# Nanobody mutations against a bacterial phosphohydrolase

Target, a bacterial phosphohydrolase: MKTPIKNNQQLPWYALWCIQAHGNQKYGRKPYSVHLAAVAKLAVRFGFTDELIIMVCWLHDVLEDCPNESVATLLAAGFPPEAVAAAYALKDEDGATRDEKKAKTLPKIAANRVAVIVKLCDRLANVIMSRRNNQKKYNQYQHEQVAFKAALYHANDLELQPMWQRLEQLLAA

Starting nanobody and first template, numbered sequentially: QVQLQESGGGLVQPGGSLRLSCAASGTTSRLLFMGWYRQAPGKERELVASIASNDNTKYAESVEGRFTISRDNVKNTLYLQMNSLKPEDTAMYYCRDFRSGSWGQGTQVTVSS

All structures and binding outcomes here are computed, and none is measured.

## N56Y/F98L

In the binder's CDR2, N56 hydrogen-bonds with the target's Q20, while F98 in CDR3 rests against the target's L16. What happens when they become tyrosine and leucine?

The pair is predicted to be very harmful. The variant has no reliable pose, so its contacts are unknown. Tyrosine may be too bulky for the polar site at 56, though neither mutation is isolated.

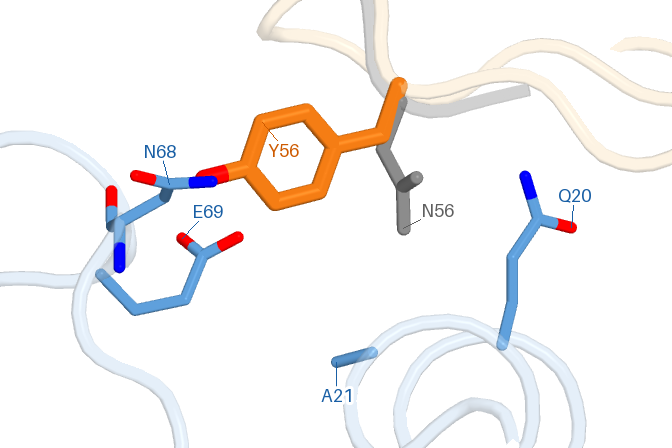
N56Y, laid onto the template's pose near the target's Q20, N68 and E69, with the old side chain gray, the new one orange and target residues blue. Throughout, dashed lines are the polar contacts of just the one model drawn; a bond that most other predictions lack is treated as absent in the text.

## N54H/T57Y

CDR2's N54 hydrogen-bonds to the target's E69, and T57 grazes the target's Q20. How does the loop take a ring at each position?

This variant is predicted to be very harmful, and cannot be placed with confidence. Crowding by either ring is a possible cause.

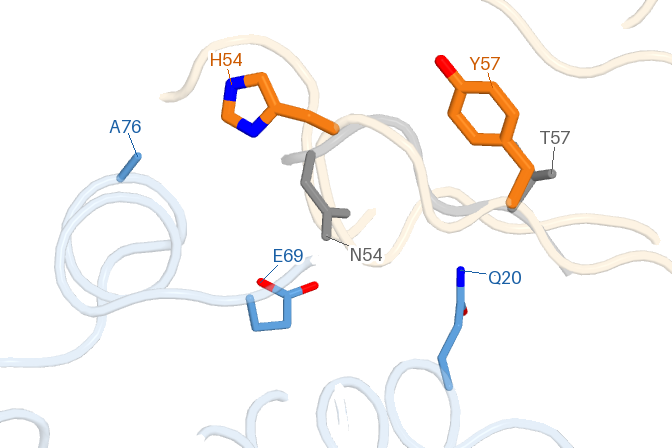
N54H/T57Y, laid onto the template's pose beside the target's Q20, E69 and A76.

## F33Y/R96Y

F33 in CDR1 lies against the target's L16 and W17, while R96 in CDR3 only brushes the target's N8. What do two tyrosines do here?

They are predicted to be highly harmful, leaving no dependable pose. A hydroxyl at 33 may be costly to bury against hydrophobic residues, but losing R96 could also matter.

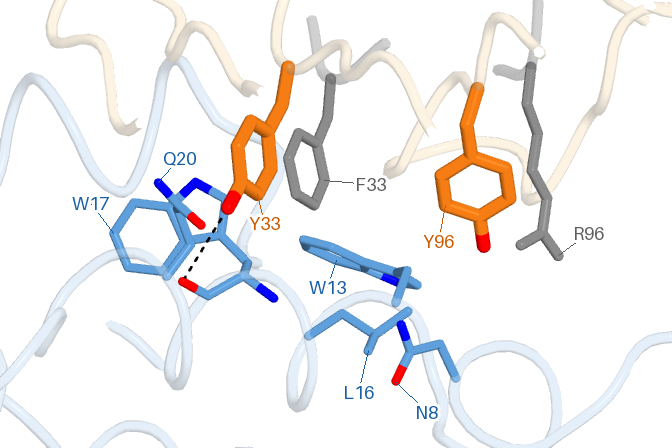
F33Y/R96Y with the target's N8, W13, L16 and W17.

## R99Y

R99 in CDR3 leans on the target's W13 and G78 and hydrogen-bonds to the backbone of the target's A77 and G78. Can tyrosine stand in?

On its own, this mutation is predicted to be very harmful, and the pose becomes uncertain. Arginine offers a flexible stem and several hydrogen-bond donors suited to backbone carbonyls at a helix end, a combination tyrosine probably cannot imitate.

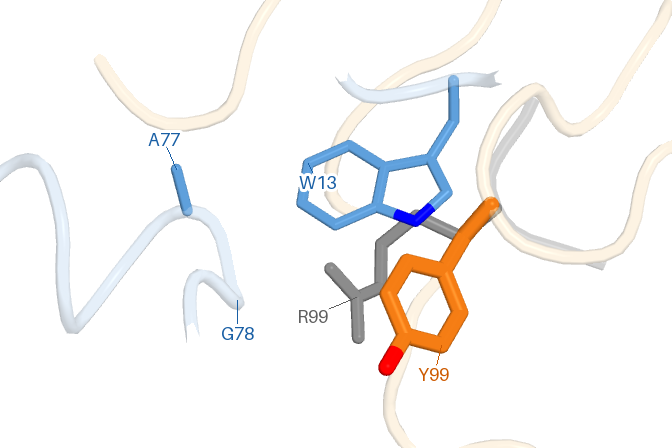
R99Y beside the target's W13, A77 and G78.

## S50T/N54H

In CDR2, S50 hydrogen-bonds to the target's Q20, and N54 to the target's E69. How do threonine and histidine compare?

Together they are predicted to be harmful. T50 keeps the bond to Q20, but H54 trades the E69 bond for contact with the target's T73. The binder's N56 and R99 also lose their bonds to the target backbone at Q20 and A77, respectively. The extra bulk may nudge the binder out of register.

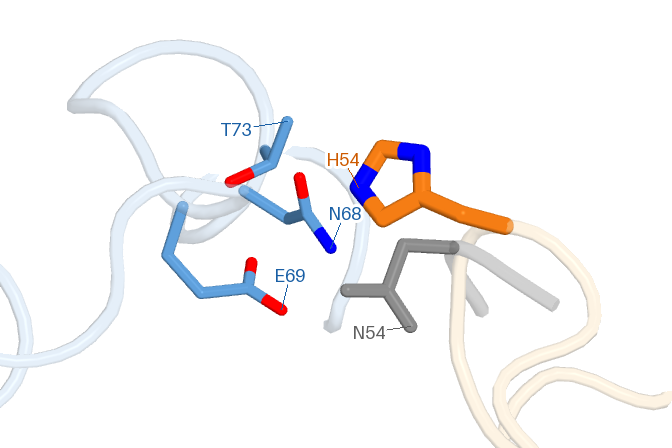
N54H among the target's N68, E69 and T73.

## N54K/R96G

The binder's N54 bonds to the target's E69, and its R96 lightly contacts the target's N8. What follows from lysine at 54 and glycine at 96?

The combination is predicted to be severely harmful, with no trustworthy pose. Although lysine complements glutamate in charge, it may be too long here. Glycine could also loosen the base of CDR3.

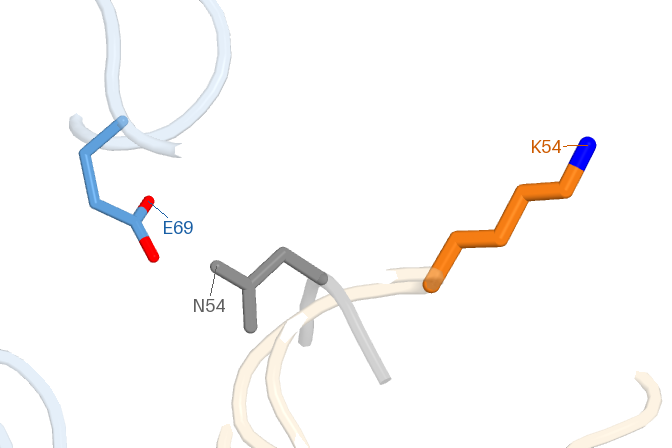
N54K near the target's E69.

## L32K/S53L

L32 in CDR1 skims the target's A76, A77 and G78, and S53 in CDR2 sits against A77. What is the effect of lysine and leucine, respectively?

This pair is predicted to be harmful. K32 meets the target's A76, L53 meets its T73, and the binder's L47 and K58 gain contact with the target's I5. However, the binder's N56 loses its bond to the Q20 backbone, which may outweigh the added packing.

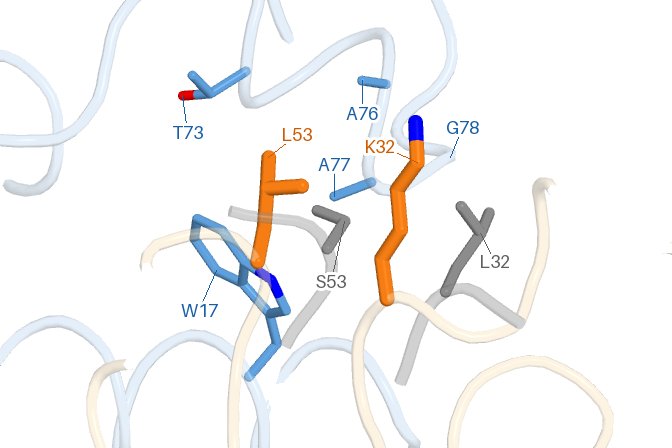
L32K/S53L alongside the target's T73, A76, A77 and G78.

## K58T

K58 in CDR2 lies against the target's Q20. How does a short, branched threonine fare?

K58T is predicted to be very harmful, and no convincing pose emerges. Threonine plausibly lacks the reach to replace the packing of lysine's long carbon chain.

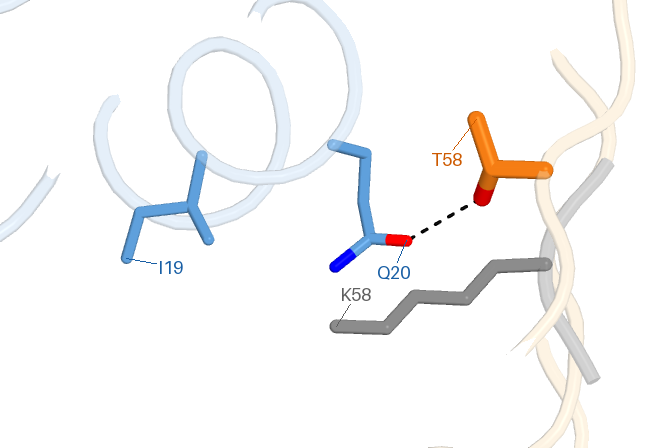
K58T near the target's I19 and Q20.

## L32I/R99N

The binder's L32 grazes the target's A76 to G78, while its R99 contacts the target's W13 and bonds to the A77 and G78 backbone. What about isoleucine at 32 and asparagine at 99?

These mutations are predicted to be highly harmful, and the binder's placement is unresolved. Given R99Y, losing arginine is a likely cause, although L32I may contribute.

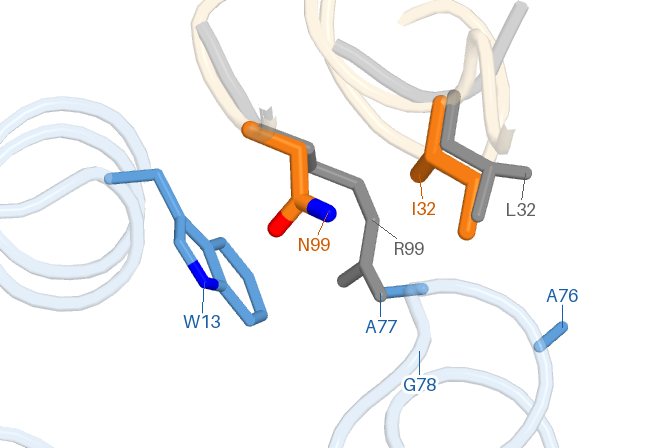
L32I/R99N, laid onto the template's pose by the target's W13, A76, A77 and G78.

## K58M

The binder's K58 rests on the target's Q20. What happens with methionine, which is similar in length but uncharged?

K58M is predicted to be helpful and becomes the template. The pose shifts: M58 contacts the target's K2, T3, I19 and Q20, and the binder's W103 reaches the target's Q9. Taken with K58T, this suggests that removing the charge is not enough, and that a long, flexible, nonpolar chain suits this partly hydrophobic patch.

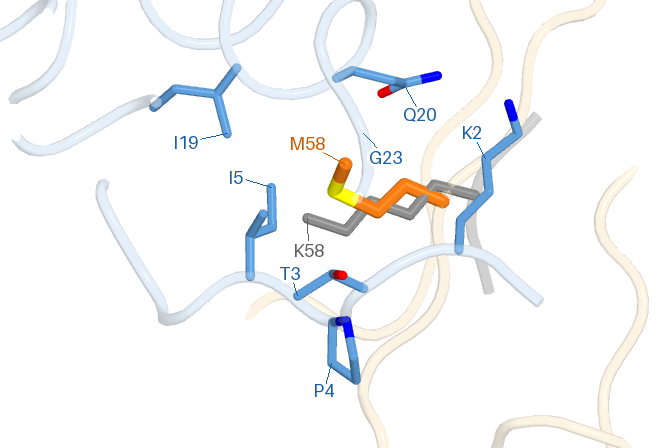
K58M among the target's K2, T3, I5, I19 and Q20.

## F33Y/R96Y with M58

In this template, the binder's F33 touches the target's L16, W17 and Q20, and its R96 brushes the target's Q9. How do the two tyrosines fare in this setting?

Again they are predicted to be very harmful, without a credible pose. M58 does not rescue the pair, and the two mutations' effects remain inseparable.

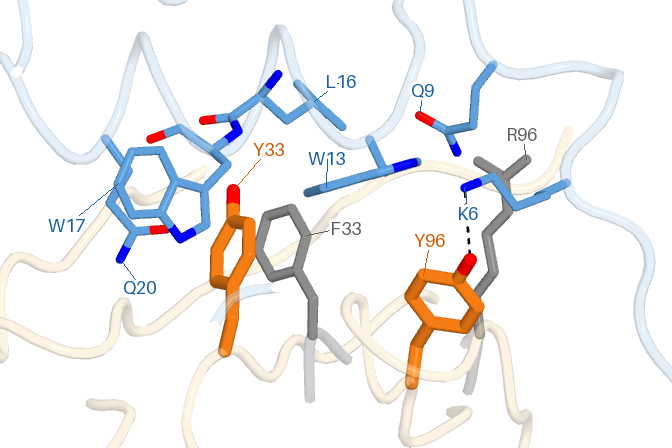
F33Y/R96Y with the target's Q9, W13, L16, W17 and Q20.

## L32Y

The binder's L32 now makes only glancing contact with the target's A76 and A77. What does a large aromatic side chain do here?

Tyrosine is predicted to be very harmful, and the pose is no longer well defined. Leucine's sparse contacts do not explain so large an effect, though the ring might crowd the target helix or reshape CDR1.

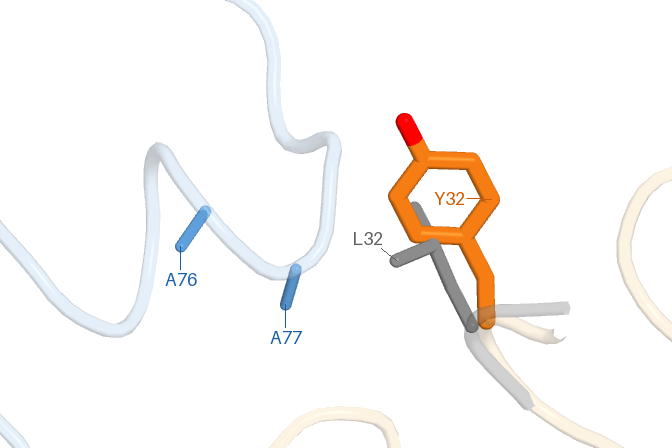
L32Y, laid onto the template's pose next to the target's A76 and A77.

## N54S/F98I

The binder's N54 bonds to the target's E69, and its F98 covers the target's L16. What happens when both shrink, to serine and isoleucine?

The pair is predicted to be helpful and joins M58 in the template. S54 has no steady target contact, while I98 settles against the target's W13. The N54 bond thus appears dispensable, so size may better explain the histidine and lysine variants. Isoleucine may fit well against the tryptophan ring, but neither mutation can take sole credit.

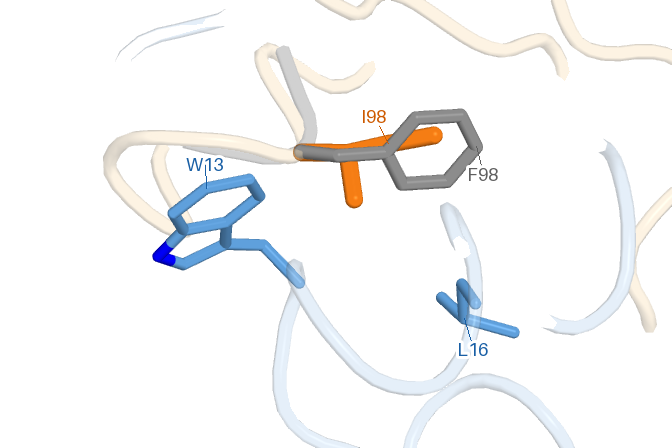
F98I beside the target's W13 and L16.

## I51T/D55G

In CDR2, I51 has only a faint contact with the target's Q20, and D55 has no consistent target partner. What do threonine and glycine change?

This variant is predicted to be helpful, and both mutations enter the template. T51 still only grazes Q20, and G55 brushes the target's N68. The gains lie nearby: the binder's A52 meets the target's W17, and S54 bonds to the target's E69 and touches its T73. The binder's F33 loses contact with Q20. The pair may let CDR2 settle closer, perhaps through glycine's flexibility or the removal of a negative charge near E69.

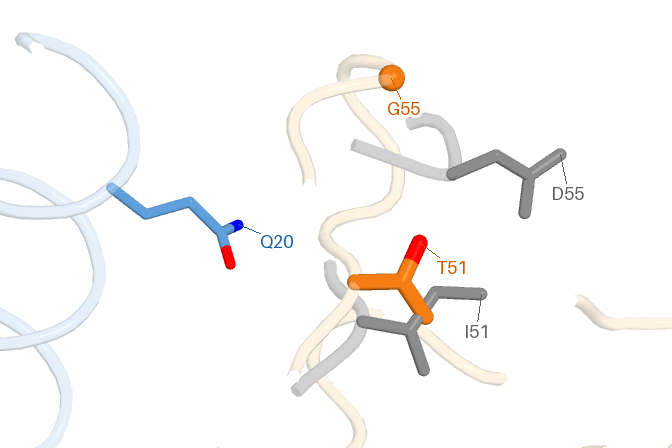
I51T/D55G near the target's Q20.

## F33Y/N56L

The binder's F33 now lies against the target's W13, L16 and W17. Its N56 touches the target's Q20, bonds to it through the backbone, and also bonds to the target's N68 and E69. How do tyrosine at 33 and leucine at 56 fare?

They are predicted to be very harmful, with no reliable placement. Leucine cannot make side-chain hydrogen bonds, and the tyrosine hydroxyl may again suit its hydrophobic surroundings poorly. Either could be responsible.

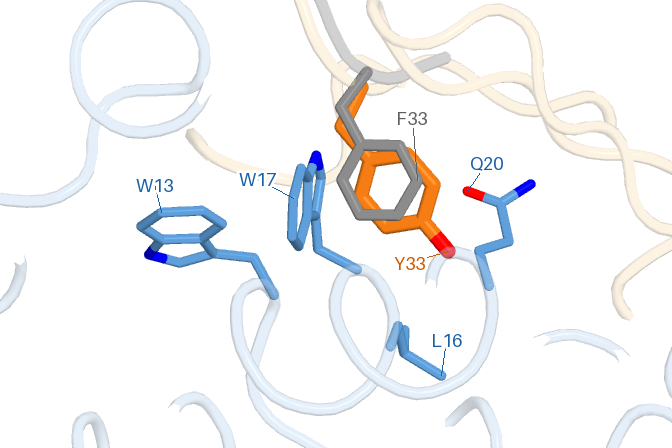
F33Y with the target's W13, L16, W17 and Q20.

## What this target wants from a binder

The best design carries I51T/N54S/D55G/K58M/F98I. It has a confidently modelled interface and is predicted to be a large improvement on the start.

Its sequence is: QVQLQESGGGLVQPGGSLRLSCAASGTTSRLLFMGWYRQAPGKERELVASTASSGNTMYAESVEGRFTISRDNVKNTLYLQMNSLKPEDTAMYYCRDIRSGSWGQGTQVTVSS

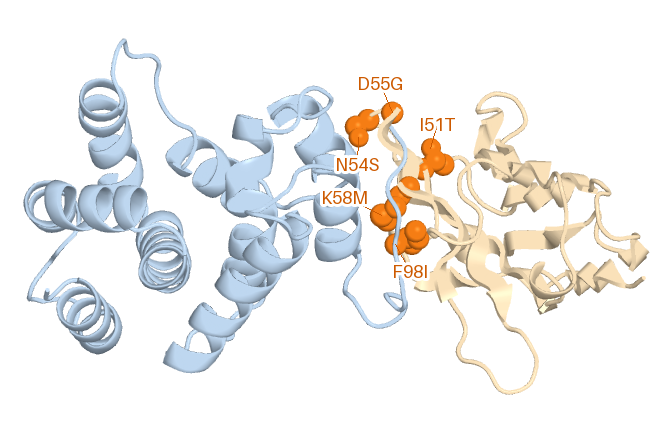
The final complex, with the target pale blue, the binder pale orange and side chains that differ from the start as orange spheres.

The predictions favor hydrophobic cover for the target's W13, L16 and W17, supplied by the binder's F33, A52 and I98. They also favor a long, uncharged side chain at binder position 58, where methionine contacts the target's T3, I5 and Q20, with the framework's L47 also meeting I5.

Polar contacts surround this core. Arginine at binder position 99 lies against the target's W13 and bonds to its A77 and G78 backbone. In CDR2, small polar residues are favored: S50 and N56 engage the target's Q20, N56 also bonds to its N68 and E69, and S54 bonds to E69. T51 and G55 together appear to support this arrangement.

The clearest changes to avoid, each predicted to be very harmful alone, are tyrosine at binder position 32 or 99 and threonine at 58. Bulky residues at 54, F33Y, and replacements of N56 or R96 also look unfavorable, though they appear only alongside other mutations.